Client: A histidine stands out on this face of bacterial acyl carrier protein, at the end of a helix that also presents leucines, an asparagine and a glutamate. How can a minibinder engage it?

The target sequence is MDEPLFAAIRRIAADVFGVPVDQITPASSHDSIENWDSIHHLNLVLSLEHAFSVQFEPEQIQQMLSIDLVVRQVREAMARRDAGTSR

The starting binder is PSIEEIKDEMKDFLDFLKEEAGEYFAESLLDSLKESLDEISDEDFEENKDELMEAFEFFAGSVGYRMGSLEGLKDSYKDMREFALQIDRLRR

Here is the predicted structure of the unmutated complex.
Amino acid sequence: MDEPLFAAIRRIAADVFGVPVDQITPASSHDSIENWDSIHHLNLVLSLEHAFSVQFEPEQIQQMLSIDLVVRQVREAMARRDAGTSR
Amino acid sequence: PSIEEIKDEMKDFLDFLKEEAGEYFAESLLDSLKESLDEISDEDFEENKDELMEAFEFFAGSVGYRMGSLEGLKDSYKDMREFALQIDRLRR
């Protein structure tokens, strides 16, 4: 787990879901976070895209089933962004 | 209208959403978009004003009183995404 990246994503997720940041763990999912519904999922995706200046592919968004999977998708998108902006 | 007046109109709408639709739009995202609007240079804003205004007008239009339906809400998120993408493209 990338601790700095996880910490940033954790804070964003906590803000979106309206829960204390310490409630967010890598295993947190729609089953453990009561209000992780489609509305909050979309707000999370948009918040992440804006915060990290990335654009997720639809299949990446579909794979955001838990916080640890969210971290993976963000890391992947940032790597793609950085490879495309290399000059 | 001036660039500052247009930016203020956009920021006022984002503040309206914080106050009146906070259960649908994350406060931190709305605040971040306001901050990012101010990061767009006047030159980039003016050159891309039509595209940015169009994205804003679609977003604001889809939010209106259509908030009473799930399908209308999904459209407003798609339009918000496009608005945010234009801001992010221009603030860099």

Consultant: All the structures and outcomes here come from a predictive model, with no experimental check. Initially, the binder's helices 2 and 4 meet the target around L46 and H50, while a binder loop lies against the target's I39 and N43.

Client: What happens with Y to S at position 77?

Consultant: Predicted binding is weaker. In the baseline, meaning the best design so far, Y77 on helix 4 rests against the target's L42 and hydrogen-bonds to its N43. Serine keeps a hydroxyl but probably cannot reach either, and the model no longer places the binder reliably.

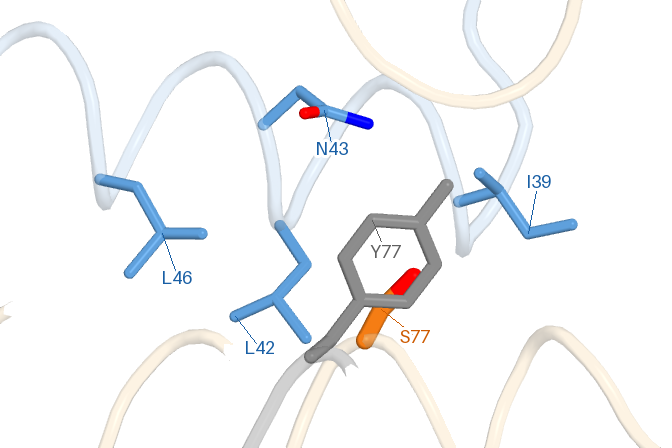
Y to S at position 77 near the target's I39, L42, N43 and L46, with the old side chain gray, the new one orange and target residues blue. These views use one predicted model apiece and draw its polar contacts as dashes; a bond that most other predictions lack is treated as absent in the text.

Client: What about Y to L at position 24, L to F at 29, L to F at 73 and Y to F at 77?

Consultant: This design comes out behind in the prediction. Binder Y24 and L73 touch the target's I39, and L29 covers its L46 and H50. The replacements are hydrophobic but differently shaped, and F77 lacks tyrosine's hydroxyl. The pose becomes uncertain, with no single edit identifiable as the cause.

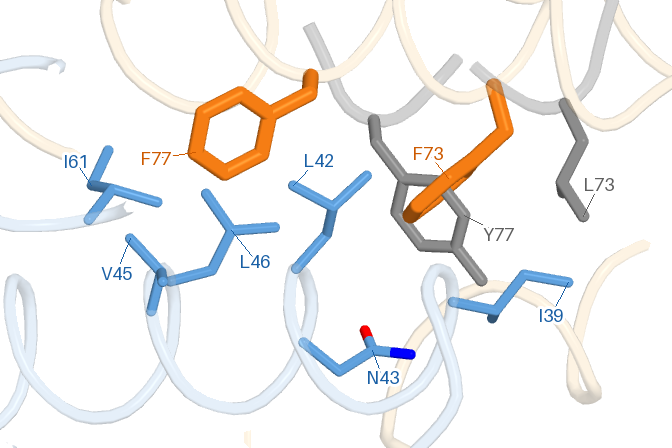
Y to F at position 77 and L to F at 73, near the target's I39, L42, N43 and L46.

Client: And F to Y at position 25, A to S at 26, L to Y at 29 and L to I at 33?

Consultant: Predicted affinity decreases sharply, and no dependable pose emerges. Binder positions 25 and 26 adjoin the target's N43, while both leucines lean on its H50. Tyrosine at 29 might crowd that spot, though the effects cannot be separated.

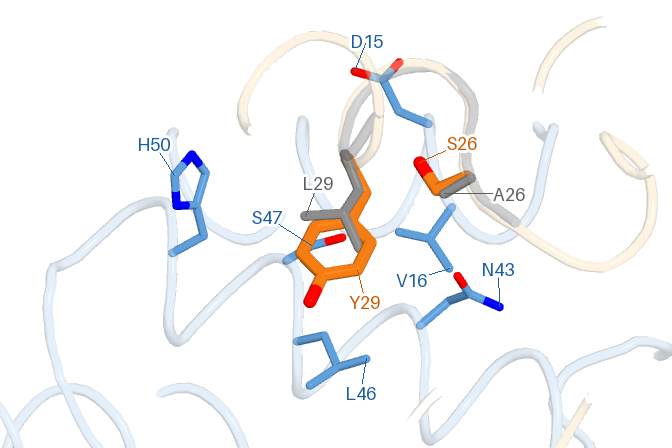
L to Y at position 29 and A to S at 26, overlaid on the baseline pose near the target's N43, L46 and H50.

Client: How about A to D at position 26, S to D at 28, L to F at 73 and R to N at 81?

Consultant: That is expected to be a much weaker binder, with unresolved placement. Binder R81 lies along the target's L46, forms a salt bridge with E49 and hydrogen-bonds to the F56 backbone. Asparagine lacks its reach and charge. Aspartate at 28 could also repel the target's D15.

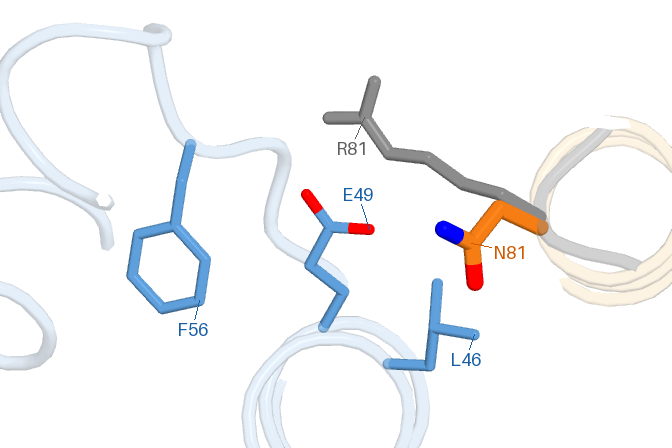
R to N at position 81, overlaid on the baseline pose near the target's L46, E49 and F56.

Client: Suppose we take L to F at position 29, S to E at 32, Y to P at 77 and R to N at 81?

Consultant: It is far inferior by the score, and its docking is uncertain. The binder again gives up the arginine paired with the target's E49. Proline also removes the ring beside the target's L42 and, lacking a backbone NH, may disrupt helix 4.

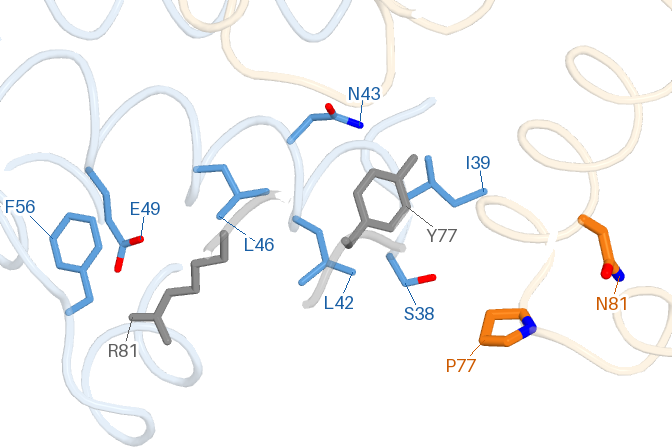
R to N at position 81 and Y to P at 77, overlaid on the baseline pose near the target's L42, N43 and E49.

Client: What does A to M at position 84 do?

Consultant: Predicted affinity increases greatly, making this the new baseline. Alanine on helix 4 has no lasting target contact, whereas methionine reaches the target's L46, E49 and H50. Its long, flexible, nonpolar chain seems to fill unused space. Elsewhere, binder L29 gains contact with the target's S47, and L73 leaves the target's I39.

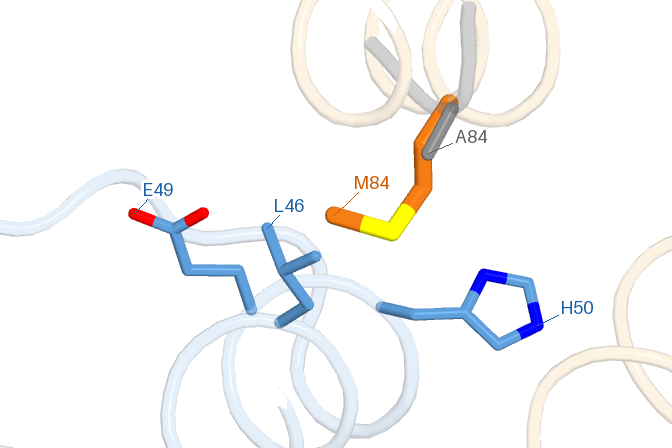
A to M at position 84, beside the target's L46, E49 and H50.

Client: What about Y to K at position 24, F to A at 25, L to M at 33 and M to L at 84?

Consultant: The design falls far behind in the prediction and has no clear pose. Branched leucine may not follow methionine's path to the target's L46 and H50. However, the binder loop beside the target's N43 also loses its aromatic rings, so the cause is ambiguous.

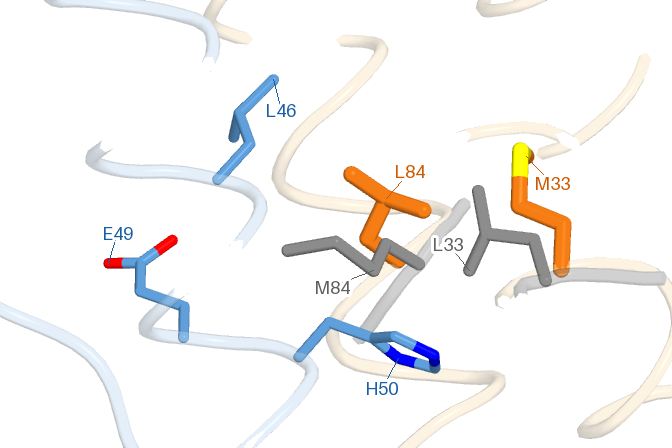
M to L at position 84 and L to M at 33, overlaid on the baseline pose near the target's L46, E49 and H50.

Client: And F to W at position 25, S to L at 28, R to L at 81 and L to I at 85?

Consultant: Predicted binding is much weaker, with no trustworthy placement. Leucine at 81 cannot form arginine's salt bridge to the target's E49, and leucine at 28 puts a greasy group by the target's charged D15. Either could contribute.

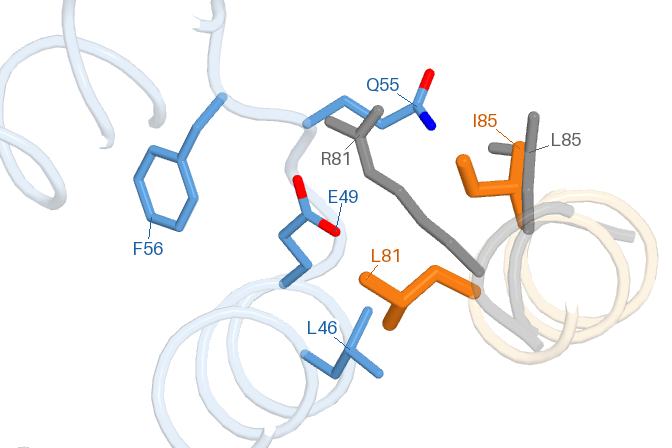
R to L at position 81 and L to I at 85, overlaid on the baseline pose near the target's E49 and Q55.

Client: How does L to H at position 85 fare?

Consultant: Predicted affinity is essentially unchanged, so the baseline stays. Like leucine, histidine on helix 4 touches the target's Q55, and it adds a hydrogen bond to E49. Meanwhile, binder Y77 loses a contact with the target's L46, which may offset that gain.

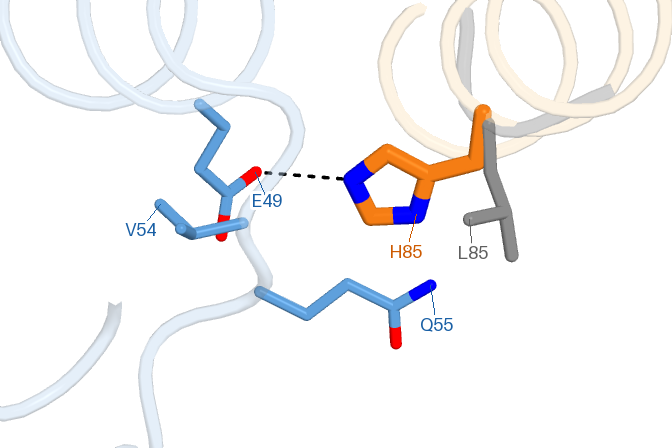
L to H at position 85, beside the target's E49, V54 and Q55.

Client: And L to E at position 29?

Consultant: Expect a far weaker binder. This helix 2 leucine nestles against the target's L46, S47 and H50, and with glutamate the model finds no convincing pose. Burying a charge against that partly nonpolar surface is probably costly.

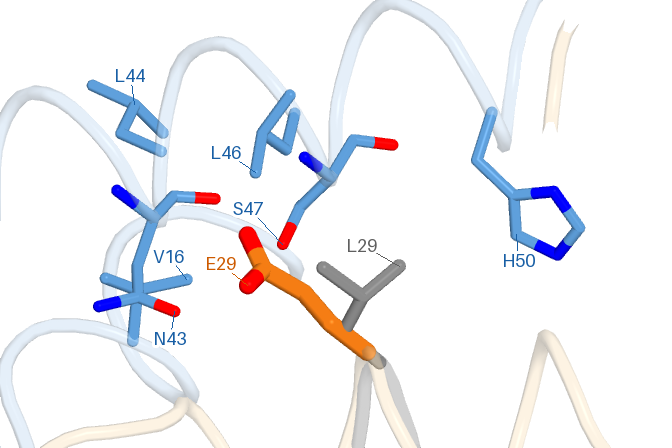
L to E at position 29, overlaid on the baseline pose near the target's L46, S47 and H50.

Client: What follows from F to L at position 25, S to N at 32, R to Q at 81 and D to Y at 88?

Consultant: A large decrease in predicted affinity, and an uncertain pose. Binder S32 and D88 both hydrogen-bond to the target's H50, and larger replacements may spoil that geometry. Glutamine at 81 also lacks the charge to pair with the target's E49.

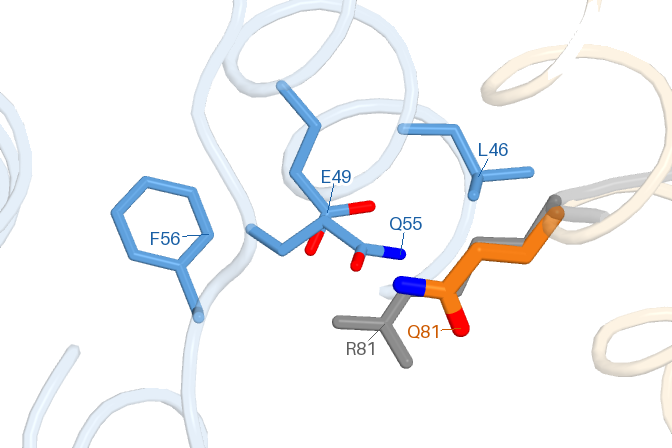
R to Q at position 81, overlaid on the baseline pose near the target's L46, E49 and F56.

Client: What about S to E at position 32, D to E at 38, G to N at 72 and M to L at 84?

Consultant: By the score it is far inferior, without a settled pose. Binder positions 38 and 72 have no persistent target contact, so suspicion falls on S32 and M84, both against the target's H50. Effects on the binder's fold remain possible.

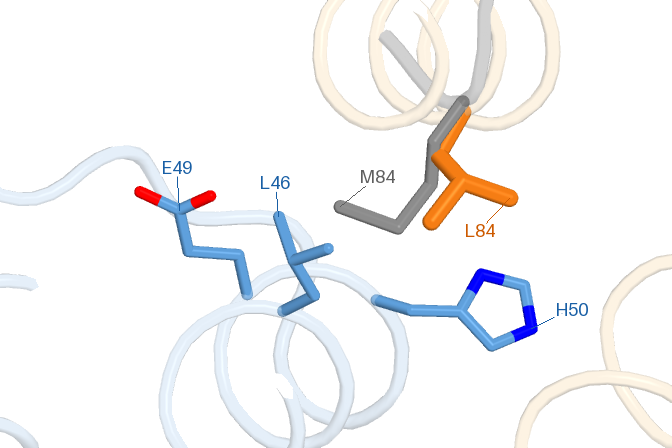
M to L at position 84, overlaid on the baseline pose near the target's L46, E49 and H50.

Client: And L to Q at position 33, S to T at 36, Y to M at 77 and D to N at 88?

Consultant: Predicted binding is far weaker, and the placement is doubtful. Binder L33, S36 and D88 all meet the target's H50, so modest changes may add up there. Methionine at 77 also removes the ring lying against the target's L42 and L46.

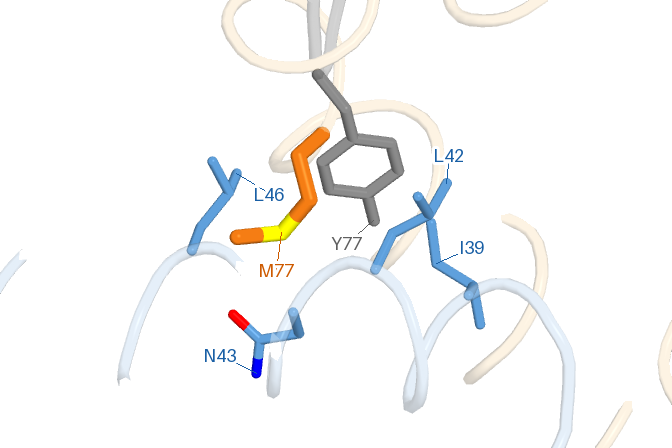
Y to M at position 77, near the target's I39, L42, N43 and L46.

Client: How about L to Q at position 33, S to G at 36, M to H at 80 and D to F at 88?

Consultant: This comes out far behind in the prediction, lacking a reliable pose. Neither glycine nor phenylalanine can supply the side-chain hydrogen bonds that binder S36 and D88 make to the target's H50. Histidine also replaces the nonpolar M80 against the target's L46.

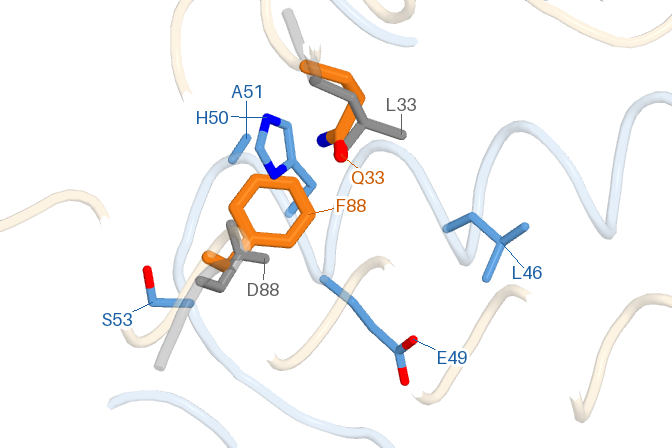
D to F at position 88 and L to Q at 33, overlaid on the baseline pose near the target's L46 and H50.

Client: What does F to Q at position 25 do?

Consultant: Predicted affinity decreases steeply, and the pose becomes unclear. This loop residue only grazes the target's N43, so its target contacts don't explain the loss. The ring may support the binder's own loop.

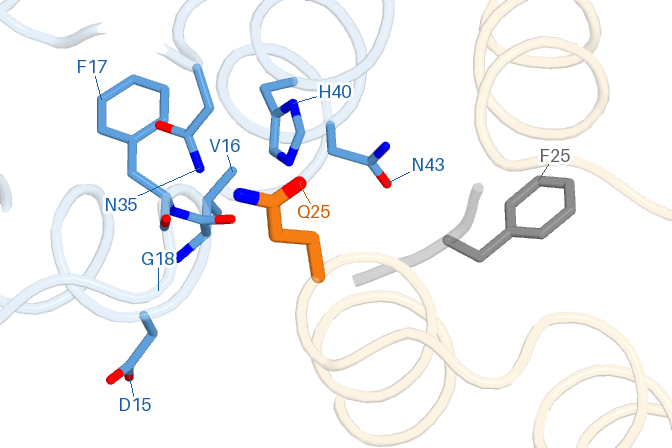
F to Q at position 25, overlaid on the baseline pose near the target's V16, H40 and N43.

Client: And R to Y at position 81?

Consultant: It is expected to be a much weaker binder, with no firm placement. Tyrosine offers bulk and a hydrogen bond donor, but no positive charge. This isolated edit suggests that the target's L46 and E49 need arginine's pairing of a flexible stem with a charged tip.

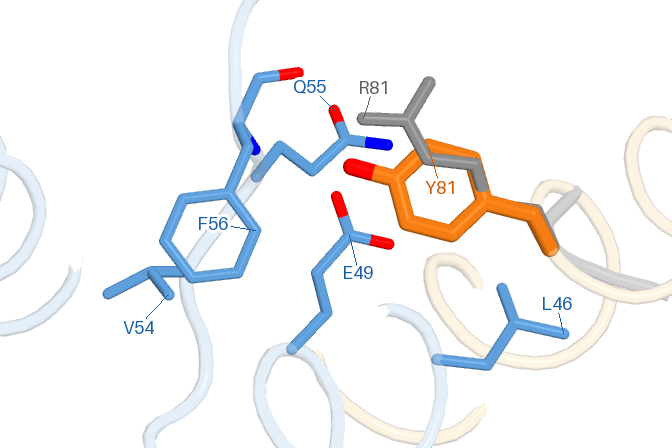
R to Y at position 81, overlaid on the baseline pose near the target's L46, E49 and F56.

Client: What about A to S at position 26, M to E at 67, M to L at 80 and L to H at 85?

Consultant: Predicted binding is stronger, and all these edits enter the baseline. Binder S26 keeps the backbone hydrogen bond to the target's N43, L80 keeps contact with its L46, and H85 adds a bond to its E49. E67 has no stable target contact. Binder S28 now hydrogen-bonds to the target's D15, although Y77 loses the target's N43 and L46, and L29 loses its S47. H85 alone makes no difference earlier, and no single edit can take the credit.

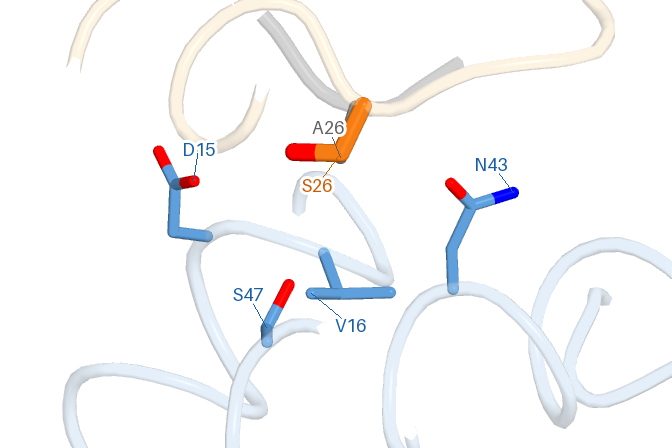
A to S at position 26, near the target's D15, V16, N43 and S47.

Client: And L to Q at position 29, S to Q at 32, R to H at 81 and D to S at 88?

Consultant: The design is far inferior by the score, and its pose is unresolved. Binder L29, S32 and D88 all contact the target's H50. Glutamine makes position 29 polar, while histidine at 81, short and mostly neutral, probably cannot preserve the salt bridge to the target's E49.

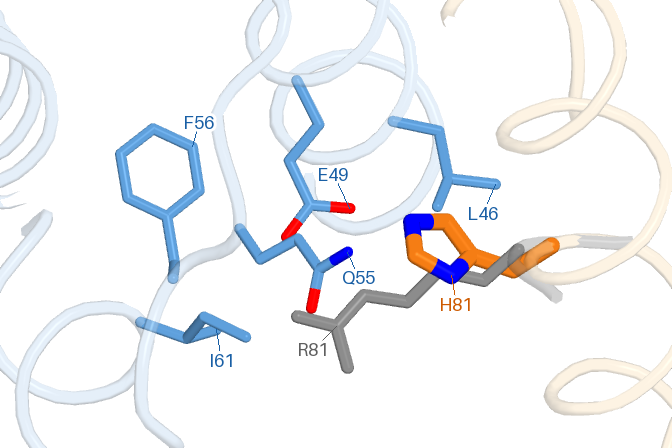
R to H at position 81, overlaid on the baseline pose near the target's L46, E49 and F56.

Client: What happens with F to Y at position 56, F to K at 58, L to A at 73 and R to T at 92?

Consultant: It comes out ahead in the prediction and becomes the baseline. These binder positions, on helix 3 and in loops, have no sustained target contact before or after, so the contacts leave the gain unexplained.

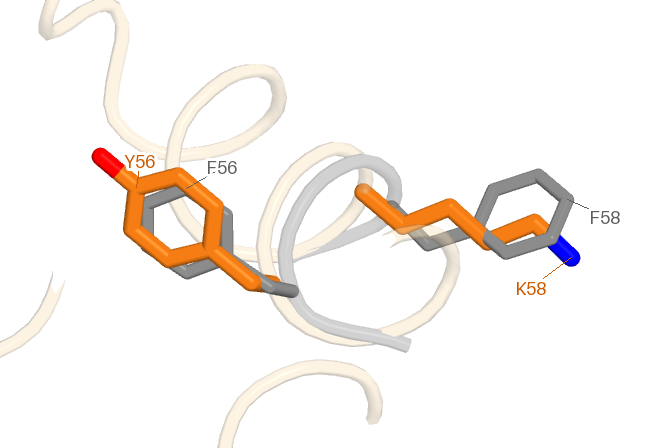
F to Y at position 56 and F to K at 58, with no target residue close enough to draw.

Client: Which design is best overall?

Consultant: That last one, which keeps M84 and both later sets of accepted edits. It is far ahead of the start in the prediction, with a confidently modelled interface.

Its sequence is PSIEEIKDEMKDFLDFLKEEAGEYFSESLLDSLKESLDEISDEDFEENKDELMEAYEKFAGSVGYREGSLEGAKDSYKDLREFMHQIDRLRT

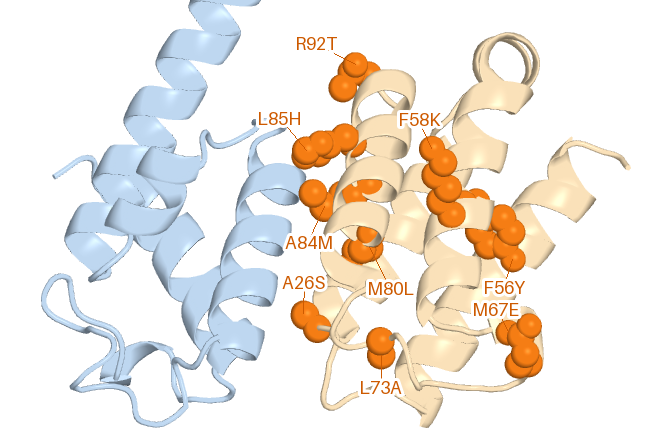
The final complex, with the target pale blue, the binder pale orange and side chains that differ from the start as orange spheres.

Client: So what does this target want from a binder?

Consultant: The predictions favor nonpolar cover for the target's L46 and H50, from binder L29, L33, L80 and especially M84. They favor small polar partners for H50 too, namely binder S32 and D88, with R91 bonding to its backbone. The target's E49 is best served by binder R81, with H85 an acceptable neighbor. Further along, binder Y77 covers the target's L42, the loop at 24 to 26 holds the target's I39 and N43, and S28 bonds to its D15.

Single edits argue against glutamate at binder position 29, glutamine at 25, serine at 77 and tyrosine at 81. The predictions also discourage other replacements for R81, leucine at 84 and reshaping the polar contacts around the target's H50, though that evidence comes only from combined edits.